A nanobody against a death-on-curing family toxin

The surface this nanobody covers is made of a helix near the end of the target chain, the short strand that follows it, and neighboring loops. The target is a bacterial death-on-curing family toxin from a type II toxin-antitoxin system. All structures and outcomes here are model predictions, untested by experiment.

Target: MSRGPRWIPLQAVIDLQQEQIAEHGGLPGVQQPGGLEAALARPRQLQAYGNKPDLCALAAAYAWGISKNHPFVDGNKRMALLAIYVFLGLNGWHLDAREEEAFRVIMALAEGGLDEDELAAWIRANSLKATRR

Starting binder: QVQLVESGGGLVQAGGSLRLSCAASGFTGGVWRMEWYRQAPGKEREGIAIITASGHGTRYADSVKGRFTISRDNAKNTVYLQMNSLKPEDTAVYYCNVENVRSYTDINNYWGQGTQVTVSA

The two are predicted to dock like this:
């Protein structure tokens, strides 16, 4: 039986937003701290109460929570996408998609054109284990 | 009904090339990714190449890296395995495996019947 997932620490998410703002512009900071905490808790709640979610479902829960709650001043869509990459990477997986395509998927999520389960399916179908030969 | 049909196997001399196809049909919804497996007589089935649903991500077993190329044509729902510089050790039955994902609770794996590849010295 494997251990549970490695979760993204709150401070890591805050630090990543600052780096993204430094690289891409906008205003740093968390405008809804409770919304950020709720977004980061969502995958843990899915793990505890969901029907055996895989890592990709948990990654989708991160992105959905950040996209819905808009916890940052700027960069919420980019942070939603980065949460997928970071969470999968902590757990030995990576999303193999062109950045432009991945961003279009996150935009569809934010606009209501894609739901969380559809995002999880897309993540699973486009992610590979980091050490797979 | 979901069907996977491999084709393109045969007998070839060492150093030669073959192109395998896996034609997929009957899926209703979701996204799917594909892996090629092979099984030589008396050996365990080995995953040798994988391609993501978008076609962007690929991975290869070390035994075939540099010689085999996986690709896909999503308009035709077909995945290919181009096999170059074939060796007698590549002799096996080659299978396609498709993972169709509709949600995290609706994931299905399908296997084709296999196609024989025989590489003579």
């Amino acid at each position: 039986m494997s251990r549970g997932p490695r979760w993204i620490p709150l401070q890591a998410v805050i630090d990543l937003q600052q780096e993204q703002i430094a690289e891409h512009g906008g205003l740093p900071g968390v405008q809804q701290p409770g919304g950020l905490e709720a977004a980061l808790a969502r995958p843990r709640q899915l793990q505890a109460y969901g029907n055996k979610p895989d890592l990709c479902a948990l990654a989708a829960a991160y992105a959905w929570g950040i996209s819905k709650n808009h916890p940052f001043v700027d960069g919420n869509k980019r942070m939603a996408l980065l949460a997928i990459y970071v969470f999968l990477g902590l757990n030995g997986w990576h999303l193999d998609a062109r950045e432009e395509e991945a961003f279009r998927v996150i935009m569809a999520l934010a606009e209501g054109g894609l739901d969380e389960d559809e995002l999880a399916a897309w993540i699973r179908a486009n992610s590979l284990k980091a050490t797979r030969r | 009904q979901v069907q996977l049909v491999e084709s393109g196997g045969g007998l070839v001399q060492a150093g030669g090339s073959l192109r395998l196809s896996c034609a997929a049909s009957g899926f209703t919804g979701g996204v799917w990714r594909m892996e090629w497996y092979r099984q030589a007589p008396g050996k365990e089935r080995e995953g040798i190449a994988i391609i993501t649903a978008s076609g962007h991500g690929t991975r290869y077993a070390d035994s075939v890296k540099g010689r085999f190329t996986i690709s896909r044509d999503n308009a035709k729902n077909t995945v290919y395995l181009q096999m170059n510089s074939l060796k007698p050790e590549d002799t096996a039955v080659y299978y396609c495996n498709v993972e169709n994902v509709r949600s995290y609770t609706d994931i299905n794996n399908y296997w084709g019947q296999g196609t024989q590849v025989t590489v003579s010295a």

Numbering runs sequentially along each chain, with no antibody scheme. Every edit is to the binder, and each round is compared with the working design, the best so far.

Q: In CDR3, T105 rests against the target's N51. What does T105->N do?

A: The design ranks worse. Asparagine only grazes target N51 and K52, perhaps because it lacks threonine's compact, branched packing surface.

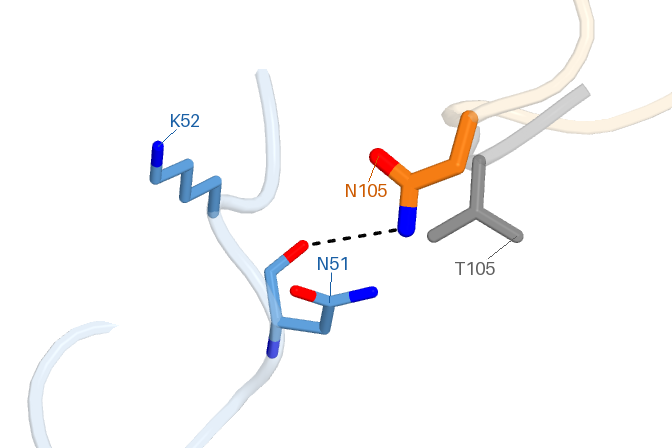
T105->N beside target N51 and K52, with the old side chain gray, the new one orange and target residues blue. Throughout, dashed lines are the polar contacts of just the one model drawn; some don't hold up in repeat predictions, and the text doesn't count them.

Q: S54 in CDR2 hydrogen-bonds to target N126 through both side chain and backbone. How does S54->N fare?

A: It ranks better and enters the working design. N54 keeps the bonds to N126 and adds bonds to target E101 and the backbone of D96. The binder's A53 also gains a backbone bond to N126, though its H56 slips off target D96 and A97. The longer amide probably reaches partners that serine cannot.

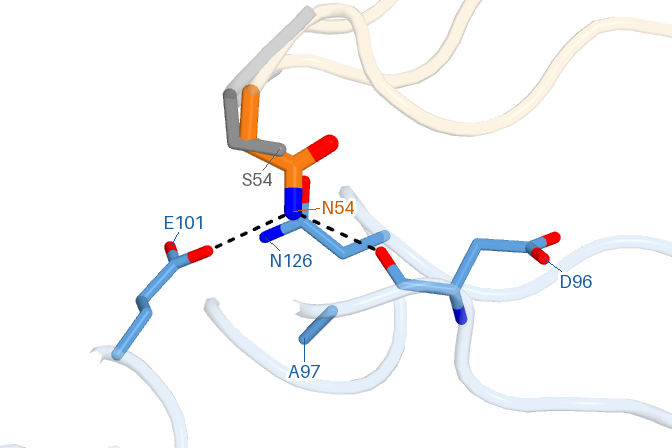
S54->N with target D96, A97, E101 and N126.

Q: T52 in CDR2 packs against target N126 and L128, and S103 in CDR3 against D117. What if T52->D and S103->H come together?

A: The pair is computed to be highly unfavorable. No reliable bound arrangement emerges, and the blame cannot be divided between the edits.

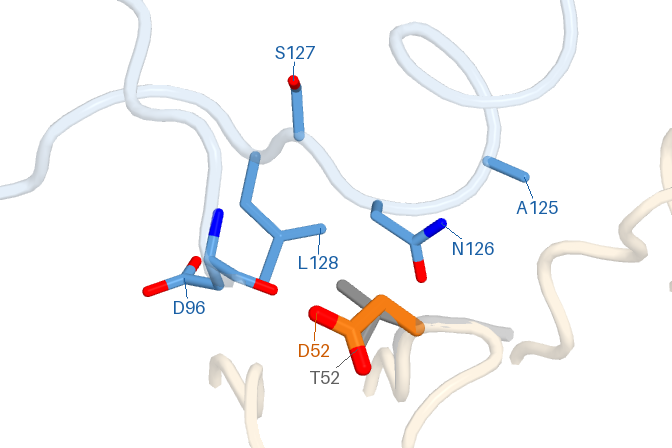
T52->D overlaid on the earlier pose, near target N126 and L128.

Q: What about S103->D alone, at that contact with target D117?

A: It is expected to hurt. D103 finds no lasting partner, the binder's V31 leaves target A121 and A125, and its E99 loses a salt bridge to R124. Repulsion between the aspartates is a plausible cause.

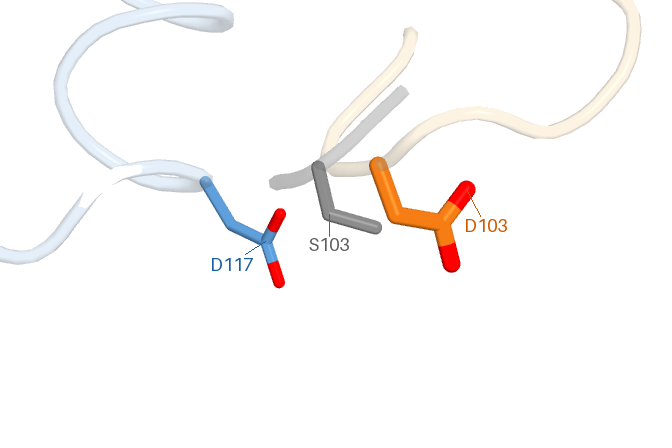
S103->D beside target D117.

Q: Can T52->R take over the packing against target N126 and L128?

A: The modelled interaction gets much weaker, with no dependable pose. A long, charged side chain may not fit so close to the target's strand.

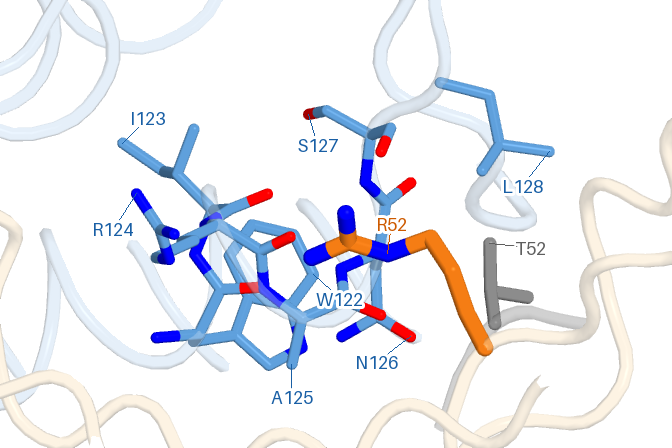
T52->R overlaid on the earlier pose, along target W122 through L128.

Q: How does T52->N, neutral and nearer threonine's size, do against the same residues?

A: It too ranks far worse and cannot be placed with confidence. Charge alone therefore seems not to explain this position's sensitivity.

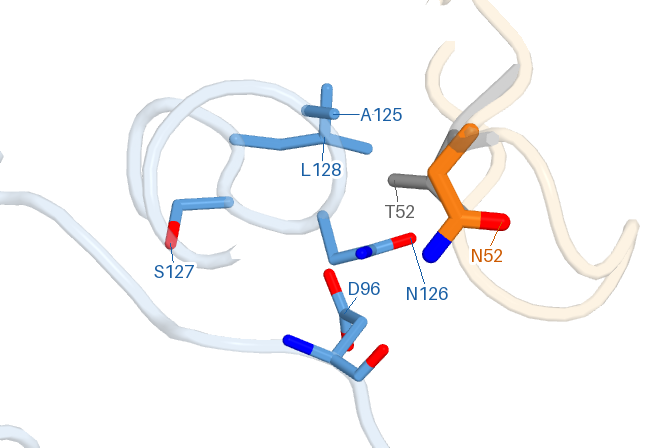
T52->N overlaid on the earlier pose, near target D96, N126 and L128.

Q: E99 in CDR3 forms a salt bridge with target R124. What follows from E99->Y?

A: The variant is far inferior by the score, and its docking is uncertain. Tyrosine removes the negative charge and adds bulk, either of which could disrupt the pairing with arginine.

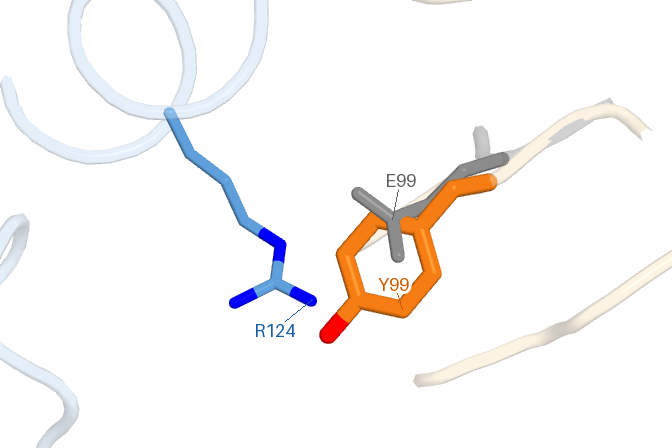
E99->Y overlaid on the earlier pose, beside target R124.

Q: T52->S keeps the hydroxyl and removes a methyl group beside target N126 and L128. What happens?

A: Even this ranks far worse, with no trustworthy pose. Since larger and smaller replacements both lose, threonine's branched shape probably matters, for packing on L128 or for bracing the binder's loop.

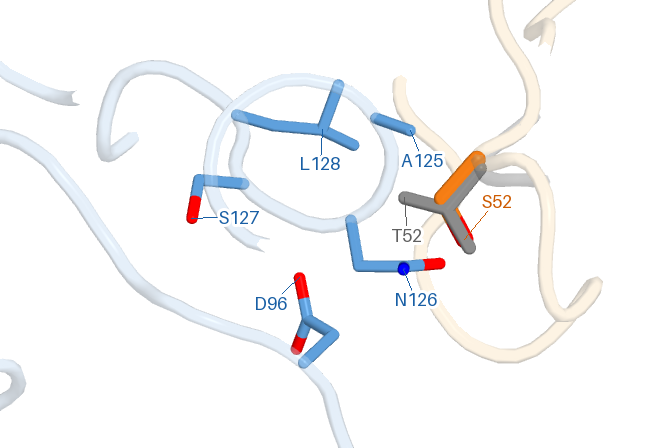
T52->S with target A125, N126, S127 and L128.

Q: A53 in CDR2 lies against target A125, and its backbone bonds to A125 and N126. What does A53->H bring?

A: The edit is computed to be unfavorable. Histidine keeps the same contacts, so they do not explain the loss.

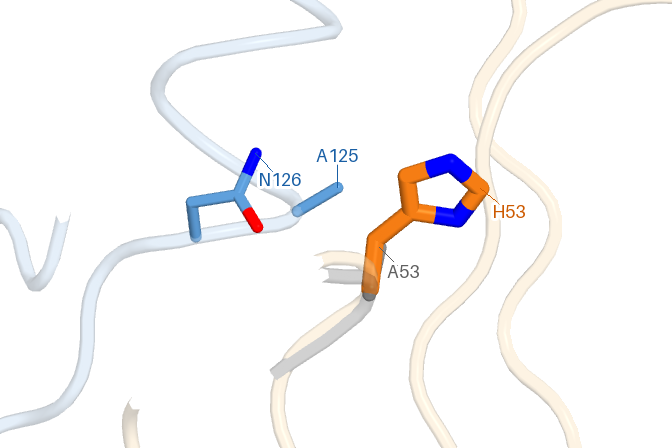
A53->H beside target A125 and N126.

Q: N54 bonds to target D96, E101 and N126. With acidic residues so close, how does N54->K fare?

A: It is expected to hurt greatly, and no convincing complex forms in the model. Asparagine both donates and accepts hydrogen bonds at short reach, which the long, donor-only lysine side chain probably cannot imitate.

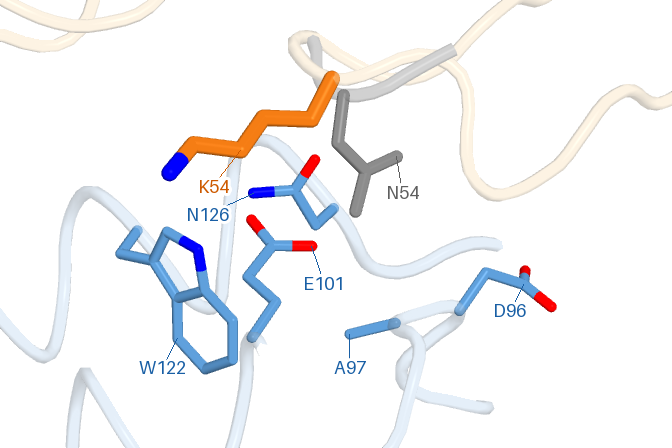
N54->K overlaid on the earlier pose, near target D96, E101 and N126.

Q: N54->Y changes that same bonding residue, while Y104->F alters a CDR3 ring lying on target P53 and A57. What is the joint result?

A: The design ranks far worse and has no reliable pose. The amide and the original hydroxyl disappear together, so their contributions cannot be separated here.

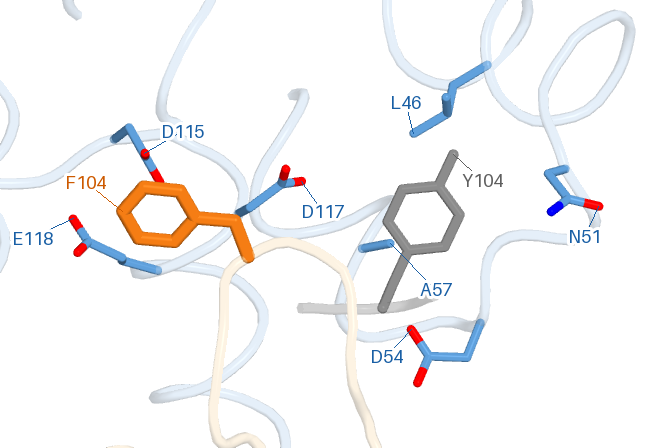
Y104->F overlaid on the earlier pose, near target N51, D54, A57 and D117.

Q: Target R124 pairs with the binder's E99 and packs against I107, also in CDR3. What do E99->R and I107->F do?

A: The modelled interaction becomes far weaker, and the binder's placement is unresolved. Arginine facing arginine would fit the earlier loss at position 99, but the phenylalanine may contribute too.

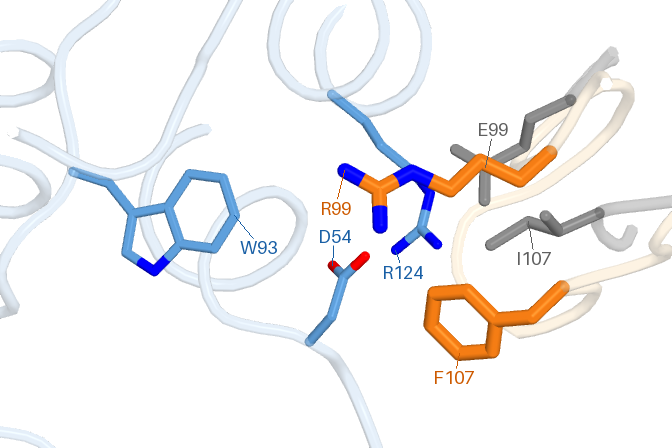
E99->R and I107->F overlaid on the earlier pose, with target D54, W93 and R124.

Q: S103 touches target D117, and Y104 covers P53 and A57. How do the bulkier S103->I and Y104->W perform?

A: Together they are much inferior by the score. I103 has no steady partner, and W104 lies on target P53 and D54. The binder's V31 loses its packing and its A53 loses the bond to N126, suggesting that the extra bulk shifts the whole nanobody.

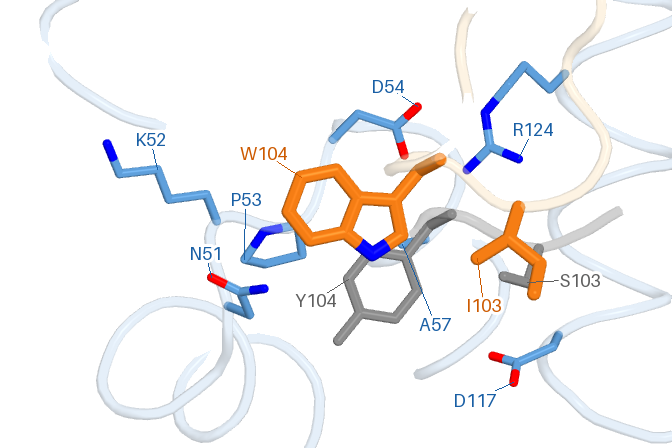
S103->I and Y104->W with target P53, D54, A57 and D117.

Q: V31 in CDR1 packs on target A121 and A125, while N109 in CDR3 has no stable target contact. What comes of V31->Y with N109->H?

A: The design ranks far better, and both edits are carried forward. Y31 keeps the alanine contacts and reaches target W122, while the binder's Y104 regains a bond to the N51 backbone seen in the starting design. H109 makes no steady contact. Broader coverage of the helix is a plausible reason, although neither edit is tried alone.

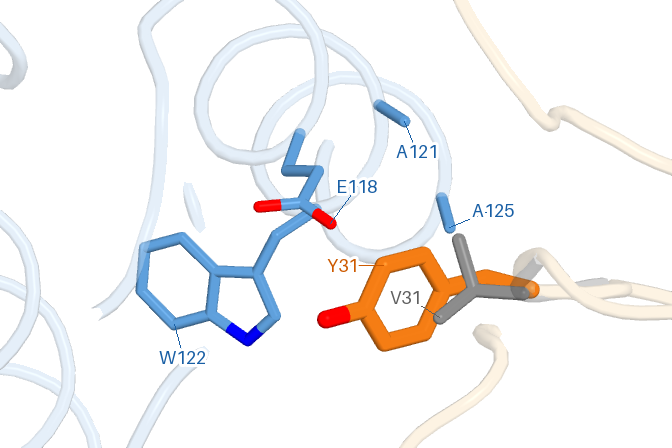
V31->Y with target E118, A121, W122 and A125.

Q: S103 still touches target D117. How does S103->D do in this new setting?

A: Again it is expected to hurt. D103 merely brushes target R124. The binder's V101 and Y104 pick up contacts, but Y31 leaves A125, and both R33 and E99 lose bonds to R124. Repulsion from D117 remains a reasonable guess.

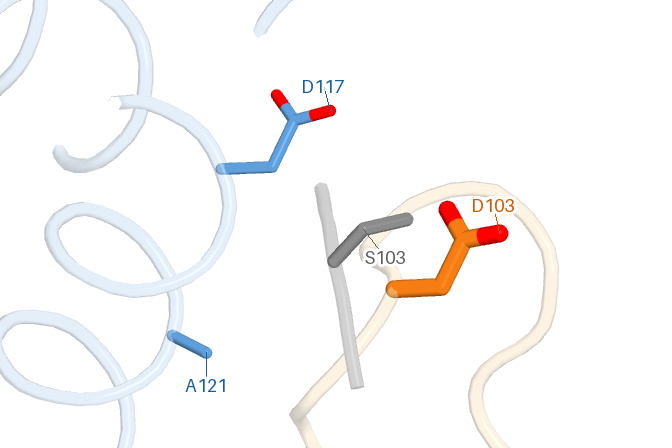
S103->D near target D117 and A121.

Q: I50 in CDR2 packs on target L128. Y104 bonds to the N51 backbone and lies across N51, K52, P53 and A57. What about I50->K with Y104->F?

A: The combination is computed to be strongly unfavorable, without a credible pose. A charge against leucine could be costly, but the missing hydroxyl could be as well.

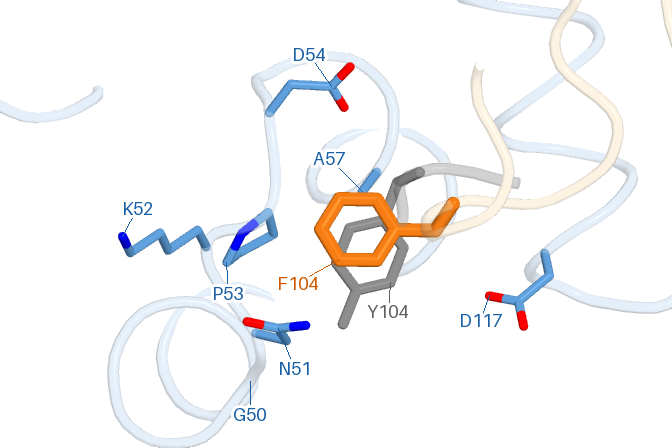
Y104->F overlaid on the earlier pose, near target N51, K52, P53 and A57.

Q: What does Y104->F do by itself at that same target loop?

A: It ranks far worse. The ring still touches target P53 and A57 and now meets D117, but the N51 bond is gone, and the binder's T105 also leaves N51. The hydroxyl probably anchors CDR3 to this loop.

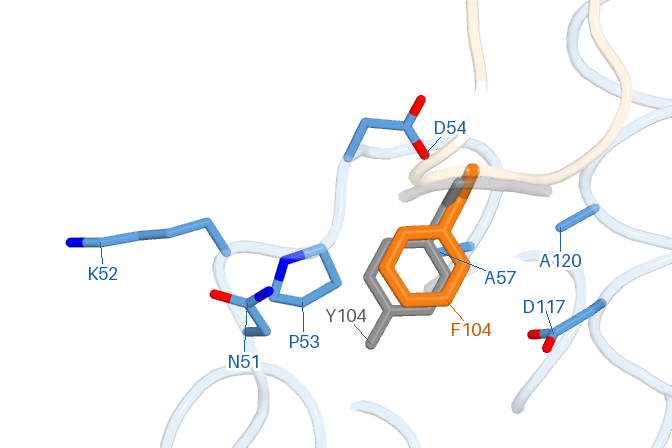
Y104->F with target N51, P53, A57 and D117.

The best design overall carries S54->N, V31->Y and N109->H. It ranks far better than the start, and its interface is predicted with confidence.

Final binder: QVQLVESGGGLVQAGGSLRLSCAASGFTGGYWRMEWYRQAPGKEREGIAIITANGHGTRYADSVKGRFTISRDNAKNTVYLQMNSLKPEDTAVYYCNVENVRSYTDINHYWGQGTQVTVSA

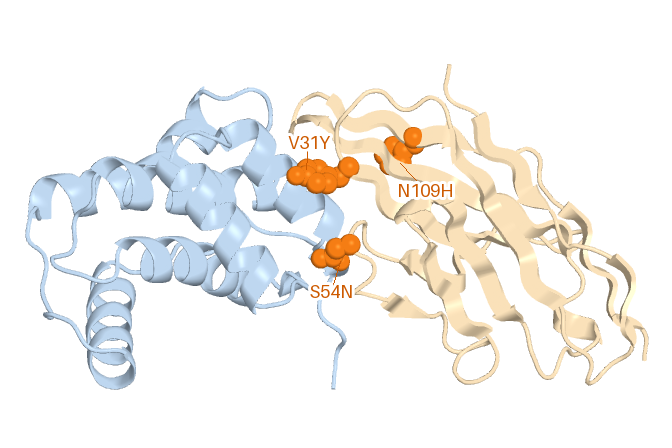
The final complex, with the target pale blue, the binder pale orange and the changed side chains as orange spheres.

What does this target want? Where its helix meets the strand, the predictions favor compact, closely fitted CDR2 residues: threonine at 52 against target N126 and L128, alanine at 53 against A125, and asparagine at 54 bonding to D96, E101 and N126. Along the helix, they favor glutamate at binder position 99 opposite R124 and, with H109 present, tyrosine at 31 over A121, W122 and A125. At the target's N51 loop, they favor the binder's Y104 with its hydroxyl, flanked by the small S103 and T105.

The binder's R33 and R59 add hydrogen bonds to the target's backbone, while I50, V101 and I107 supply nonpolar packing, though none of these is varied alone. The predictions argue against replacing T52, putting lysine at 54, giving up the salt bridge at 99, or placing an acid at 103 beside target D117.